The binder covered a surface of a Tenacibaculum acetyltransferase of the GNAT family, formed by helices and neighboring loops, where aromatic side chains and prolines lay among several glutamates. It was a helical minibinder of 92 residues. All structures and outcomes here came from computation, and none was measured.

Target sequence: MGTTIKELTDSKKYFNILSEEWKELITPVWQQHASSSNIYGLFLNNELIGGGILFSKMPPFATQFEKDNATLFEKGYLYLGYVWVRENHRNKGYASNFLTLLKNEHPNQKYWLTIEEENLRYFYEQNGFTVYAESENEYPKEWILTYNG

Starting binder: MTPREALEENRDLFEEKLREYAREEGEDLSDDEVEELMEAMASRLESVLGGLEVEIDEDDIDEIMERFVKRYVRYGKYMALLGVVYYFYKLL

Backbone model:
């Protein structure tokens, strides 16, 4: 309830709260993606506790299934990736709060994302996303979900 | 050769290291589990890095599989596969 979102221009602030693995993976390639991306931080009492990245072009390390669906960008969708909540703030609804705040900040914006775990499908569906596509012969299986504004 | 071809050309060593590191983490993988994980890696490498050229050696394979297993145990399959892709990407 006492949370806000803000666009972050200092990517290091966001990358420093990610898991060490995600930080290690995104940091060296960020320069190639920064101009087509906006980072939104989720703040609780002025503490950065989570957020996500909106991409207007394919995110780093996109699978072929994702590449095959890139026309979503031409249809006005932004790819929502790197959604994260700091470990000590998990399971308190903050990821849902982030999505709600993002929708309020951009009330007509459409989003897409990819998941590889069926449990995340339920979470995003509760937040207004719907299954857009499922991989058939990809291993592991992927789902693309869309939020249509 | 592509990253997928490099994995397949060295498949026996990849599988040996997978089993080695899994045992260190307390898991004795069945043949079906090994096949499933190997295909997941091969498929993801083709999907993300298909058409690119790499060279790998035995030290690369050892490090790839050690990190894969540790990430899998701690963070699950998605992060483990992403790590394999990143390792190959660094070799480009």
């Amino acid at each position: 309830m006492g949370t806000t979102i803000k666009e972050l221009t200092d990517s290091k602030k966001y990358f420093n709260i990610l898991s060490e693995e995600w930080k290690e993976l995104i940091t060296p390639v960020w320069q190639q993606h920064a101009s087509s991306s906006n980072i939104y931080g989720l703040f609780l009492n002025n503490e950065l506790i989570g957020g996500g990245i909106l991409f207007s072009k394919m995110p780093p390390f996109a699978t072929q299934f994702e590449k095959d669906n890139a026309t979503l960008f031409e249809k006005g969708y932004l790819y929502l990736g790197y959604v994260w909540v700091r470990e000590n703030h998990r399971n308190k609804g903050y990821a849902s709060n982030f999505l709600t705040l993002l929708k309020n900040e951009h009330p007509n914006q459409k989003y897409w994302l990819t998941i590889e775990e069926e449990n995340l499908r339920y979470f995003y569906e509760q937040n207004g996303f719907t299954v857009y596509a499922e991989s058939e012969n990809e291993y592991p299986k992927e789902w693309i979900l869309t939020y249509n504004g | 050769m592509t990253p997928r071809e490099a994995l397949e050309e060295n498949r026996d060593l990849f599988e040996e290291k997978l089993r080695e590191y899994a045992r260190e983490e307390g898991e004795d993988l069945s043949d079906d589990e090994v096949e499933e994980l190997m295909e997941a890696m091969a498929s993801r490498l083709e999907s993300v890095l298909g058409g690119l050229e790499v060279e790998i050696d035995e030290d690369d394979i050892d490090e790839i599989m050690e990190r894969f297993v540790k990430r899998y145990v701690r963070y699950g399959k998605y992060m483990a596969l992403l790590g394999v892709v990143y390792y190959f990407y660094k070799l480009l």

Each mutant carried one or more replacements in the binder and was compared with the baseline, the best design up to that point.

## Mutant 1: E36L+R44L

In binder helix 2, E36 rested against target Y139, while R44 touched target T63 and formed a salt bridge with target E116. The predicted effect of E36L+R44L on binding was strongly negative. No reliable bound structure emerged. Leucine cannot form the salt bridge, a plausible cost, but either replacement could have been responsible.

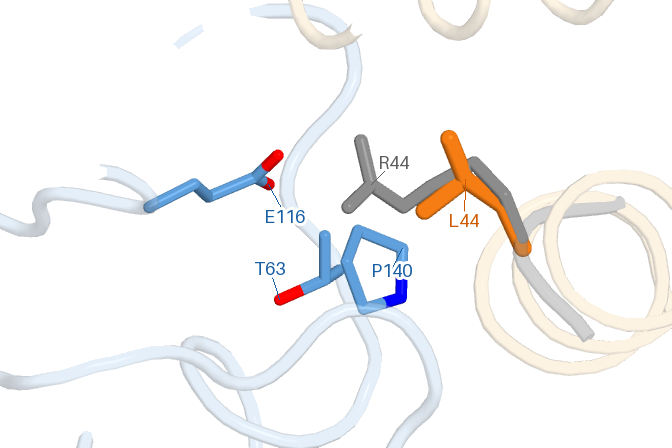
R44L near target T63, E116 and P140, overlaid on the baseline pose, with the old side chain gray, the new one orange and target residues blue. Throughout, dashed lines are the polar contacts of just the one model drawn; the text goes by what most predictions agree on, which may be fewer bonds.

## Mutant 2: R44N+S47Q

Binder R44 was replaced along with S47, which lay against target T63 and hydrogen-bonded to the backbone of target Q64. Once R44N+S47Q was introduced, the design became a much weaker binder in the model, and its placement was uncertain. Asparagine lacks arginine's charge and reach, and glutamine may have been too long for serine's backbone bond. The two effects were not separated.

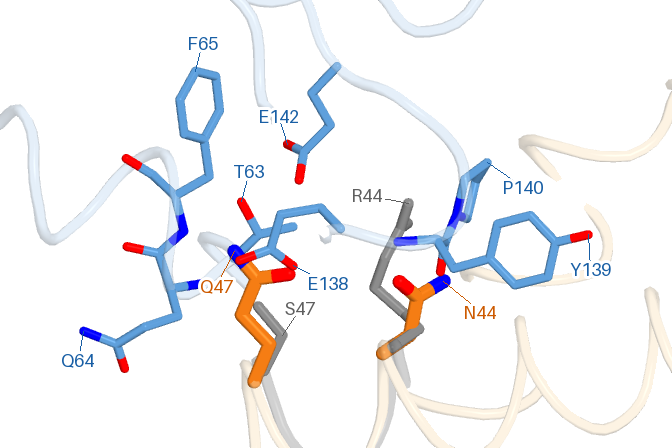
R44N+S47Q overlaid on the baseline pose, near target residues including T63, Q64 and E138.

## Mutant 3: E36I

This replacement changed only binder E36, the neighbor of target Y139. With E36I, the complex was predicted to be far less stable, and no trustworthy pose was found. The position may prefer a flexible polar side chain to a branched hydrophobic one, though the modest original contact did not explain so large a loss.

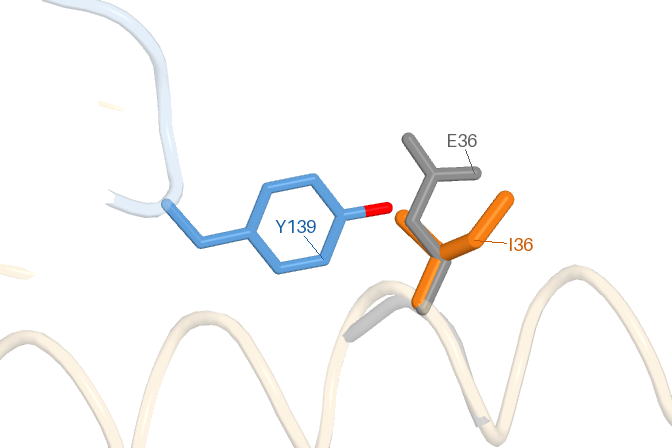
E36I beside target Y139, overlaid on the baseline pose.

## Mutant 4: Y75R+L81V

Y75, in binder helix 3, lay against target E21 and hydrogen-bonded to it, and L81, in helix 4, touched target P140. Given Y75R+L81V, the mutant was expected to fall short of the baseline in binding. Its pose was unresolved. Arginine might seem a good partner for glutamate, but any benefit could have been outweighed by the shorter valine pulling away from the proline.

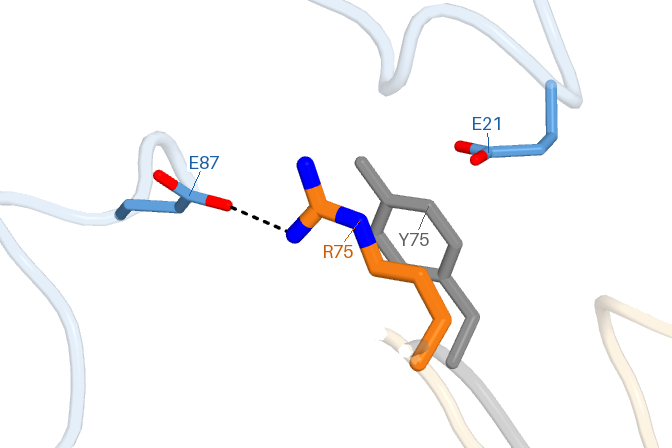
Y75R with target E21 and E87.

## Mutant 5: K77E+L82F

In binder helix 4, K77 rested on target P140, and L82 on target L25 and F61. Under K77E+L82F, predicted affinity moved sharply downward, leaving no dependable pose. Glutamate reversed a charge facing an acidic region, and phenylalanine added bulk to a hydrophobic contact. Either could have hurt.

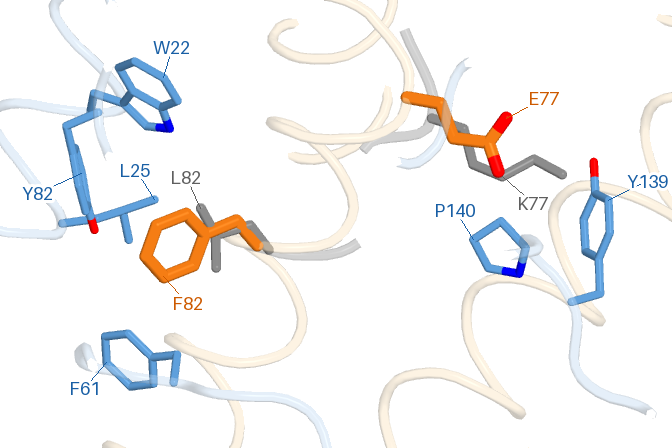
K77E+L82F among target residues including L25, F61 and P140.

## Mutant 6: K70E

K70, in binder helix 3, had no persistent contact with the target. Carrying K70E, the design was predicted to bind about as well as the baseline, which was kept. Glutamate made no lasting contact either, so the site was probably too peripheral for its charge to matter.

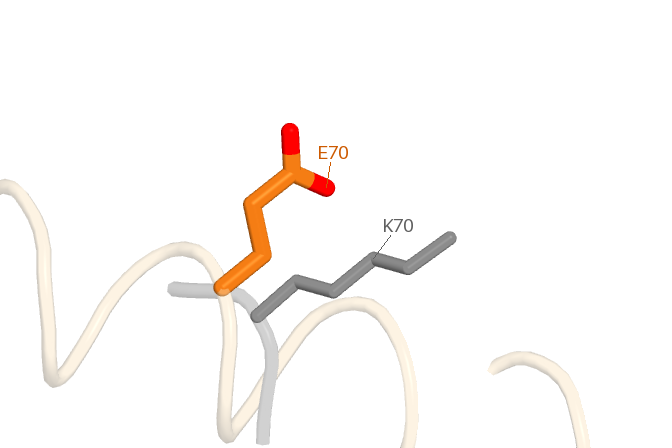
K70E, with no target residue close enough to be drawn.

## Mutant 7: S43D

S43, in binder helix 2, hydrogen-bonded to the backbone of target Y139. The computed effect of S43D on binding was strongly negative, and the binder could not be placed with confidence. Aspartate normally cannot donate a hydrogen bond as serine does, and its charge may have been unwelcome near target E138.

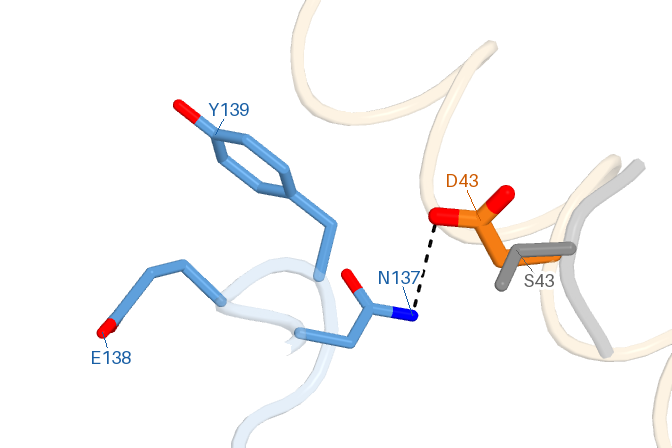
S43D with target N137, E138 and Y139.

## Mutant 8: R67Q

R67, in binder helix 3, formed a salt bridge with target E24. Once R67Q was introduced, the modelled binding was neither appreciably tighter nor weaker, and the baseline stayed. Glutamine had no stable partner on the target. The bridge appeared dispensable, perhaps because binder R71 also paired with that glutamate.

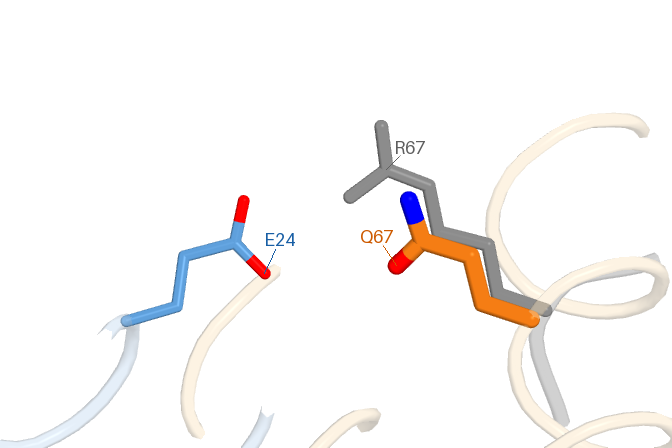
R67Q with target E24.

## Mutant 9: L82F

Binder L82, which lay against target L25 and F61, was now replaced alone. With L82F, the complex was predicted to be less stable, and its geometry was uncertain. A rigid ring probably fitted this space less well than leucine. The loss was smaller than in mutant 5, suggesting that K77E had done additional harm there.

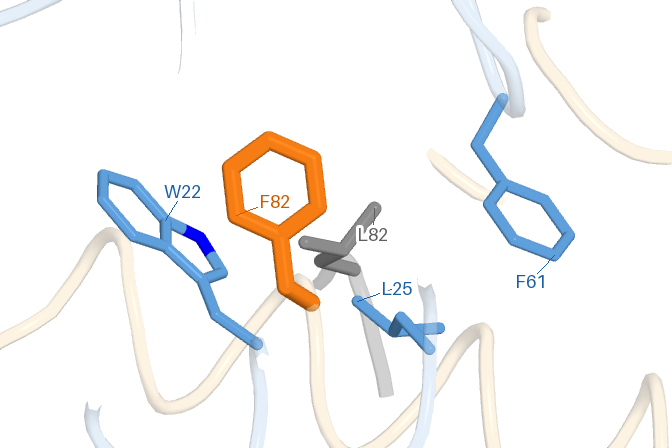
L82F with target W22, L25 and F61.

## Mutant 10: L82F+Y86H

Binder L82 touched target L25 and F61, and Y86, one helical turn along, covered both of these and target P28. Given L82F+Y86H, the mutant was expected to bind less well than the baseline. No convincing pose resulted. Histidine offers less hydrophobic surface than tyrosine, but L82F alone had fared similarly, so the role of Y86H remained unclear.

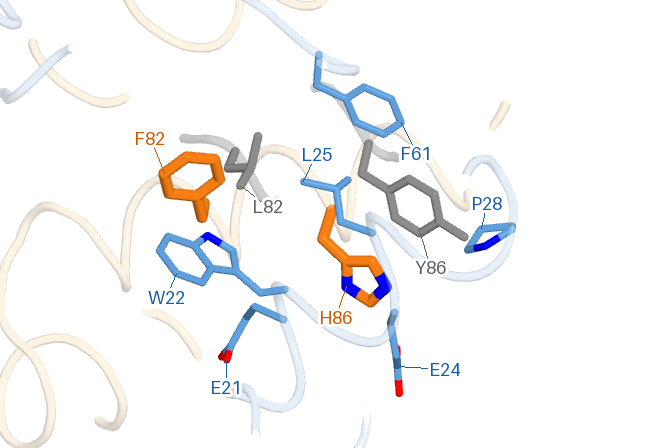
L82F+Y86H near target residues including L25, P28 and F61.

## Mutant 11: Y89E

Y89, late in binder helix 4, lay against target V29 and F61 and hydrogen-bonded to target Q32. Under Y89E, computed affinity dropped steeply, and the bound arrangement was undetermined. The likely cause was the exchange of a broad ring for a charged group beside nonpolar target residues.

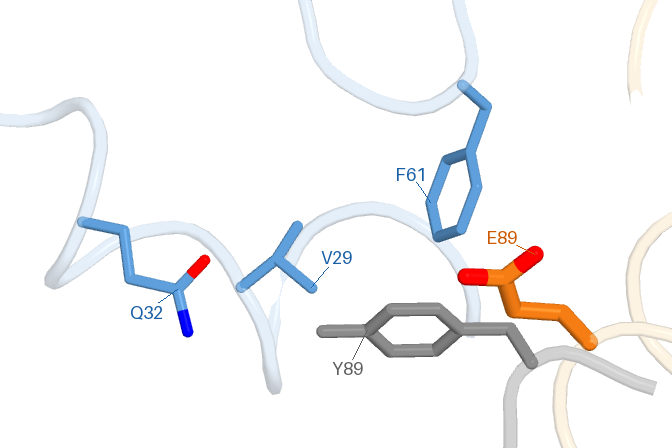
Y89E with target V29, Q32 and F61.

## Mutant 12: M79A

M79, in binder helix 4, rested against target E21 and W22. Carrying M79A, the design was predicted to be a weaker binder than the baseline. It had no well-defined pose. Alanine was probably too short to replace methionine's contact with the tryptophan.

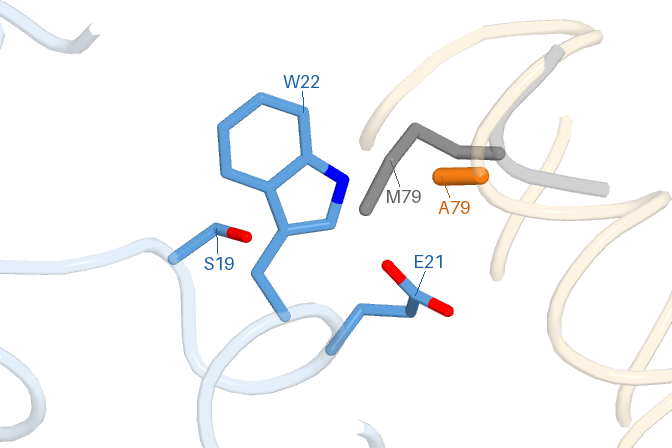
M79A with target S19, E21 and W22.

## Mutant 13: R71H

R71, in binder helix 3, touched target E21 and formed a salt bridge with target E24. The predicted effect of R71H on binding was roughly neutral, so it was not adopted. Histidine kept the contact with E21 but lost the bridge. Binder R74 gained a salt bridge to target E21, which may have compensated, and at target P140 binder A40 came into contact while K77 lost touch.

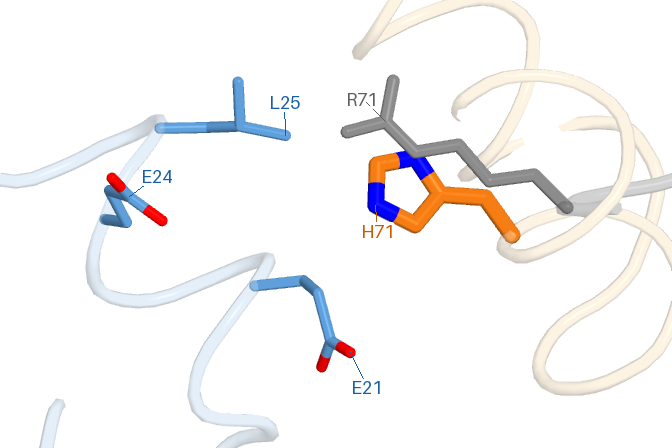
R71H with target E21, E24 and L25.

## Mutant 14: E36N+R71V

Binder E36 adjoined target Y139, and binder R71 engaged target E21 and E24. Once E36N+R71V was introduced, the design became a weaker binder in the prediction, without a reliable pose. Since histidine had been tolerated at 71, losing the salt bridge seemed an insufficient explanation. Valine's short, branched shape or the loss of E36 could have mattered.

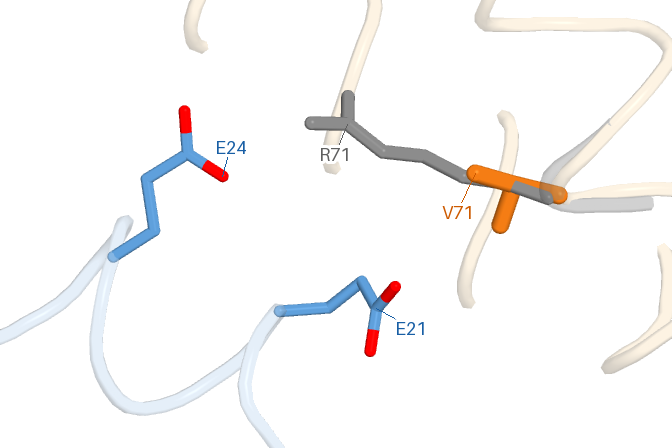
R71V near target E21 and E24, overlaid on the baseline pose.

## Mutant 15: K77R

Binder K77, which rested on target P140, was replaced by the other strongly basic residue. With K77R, the complex was predicted to be far more stable, and this mutant became the baseline. Arginine kept the contact with P140, and binder A40 now touched that proline too. The broad guanidinium group may have seated the loop better while retaining a positive charge near target E116. No new salt bridge appeared, and the contacts only partly explained the size of the gain.

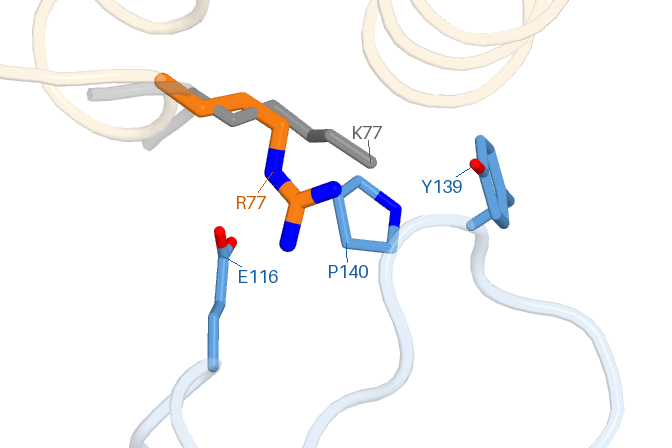
K77R with target E116, Y139 and P140.

## Mutant 16: M79N

In the K77R baseline, binder M79 still lay against target E21 and W22. Given M79N, the mutant was expected to fall far short of that baseline in binding. Asparagine touched E21 but not W22. Binder A40, Y75 and L82 also lost their contacts with target P140, S19 and F61, respectively. Together with M79A, this suggested that a long nonpolar side chain here helped seat the wider interface.

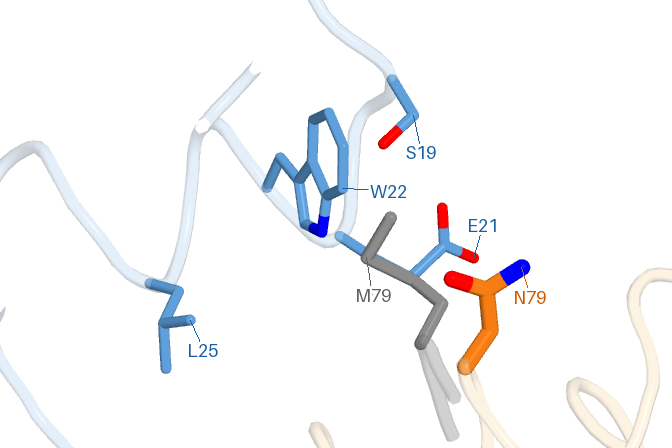
M79N with target S19, E21, W22 and L25.

## Mutant 17: M79N+V84A

Binder M79, against target E21 and W22, was replaced together with V84, a helix 4 residue with no regular target contact. Under M79N+V84A, predicted affinity moved far downward. Asparagine again reached only E21, binder L82 again lost target F61, and A84 stayed clear of the target. M79N alone had been enough for a large loss, and V84A did not rescue it.

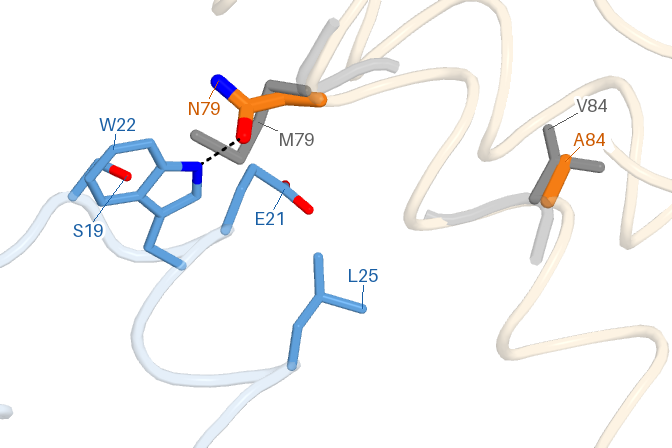
M79N+V84A, shown with target S19, E21, W22 and L25.

## Mutant 18: Y75G+L92I

In the baseline, binder Y75 touched target S19 and E21, while L92, at the binder's C-terminus, had no sustained target contact. Carrying Y75G+L92I, the design was predicted to be a stronger binder, and it became the baseline. Neither new residue held a contact with the target. Removing the ring may have let neighbors settle around target E21, which binder R74 bridged in this structure. The contacts did not establish a cause, however, and neither replacement was tried alone.

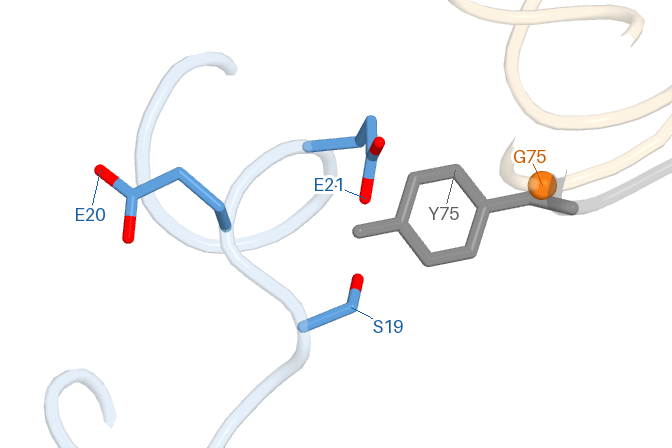
Y75G with target S19, E20 and E21.

## The resulting design

The best design carried Y75G+K77R+L92I. It was predicted to bind far better than the starting binder, with a confidently modelled interface.

Final binder: MTPREALEENRDLFEEKLREYAREEGEDLSDDEVEELMEAMASRLESVLGGLEVEIDEDDIDEIMERFVKRYVRGGRYMALLGVVYYFYKLI

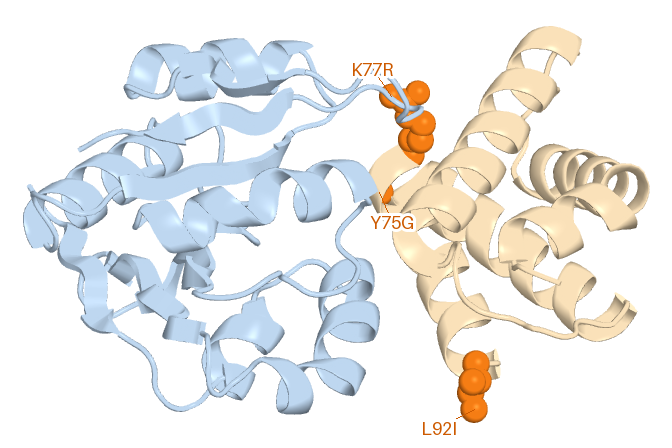
The whole final complex, with the target pale blue, the binder pale orange and side chains that differ from the start as orange spheres.

## What the target wanted

The predictions favored a hydrophobic face on binder helix 4, with M79 against target W22, L82 against target L25 and F61, and Y89 reaching target F61 and Q32. Binder Y78, V85 and Y86 completed that face, though none was tested alone. Short or polar side chains at 79, phenylalanine at 82 and glutamate at 89 were all disfavored.

At the target loop bearing Y139 and P140, the predictions favored arginine at binder 77, the largest single gain, and serine over aspartate at 43. They also supported keeping R44, paired with target E116, and S47, bonded to the backbone of target Q64, although these were only changed in pairs of replacements. Every mutant that replaced binder E36 did worse, even though it held no steady contact in the final complex.

Binder helix 3 was more forgiving, tolerating R67Q, K70E and R71H individually and Y75G alongside L92I. Overall, the predictions favored preserving the fitted nonpolar contacts and the small hydrogen-bonding residues, and avoiding new negative charge close to the target's acidic loops.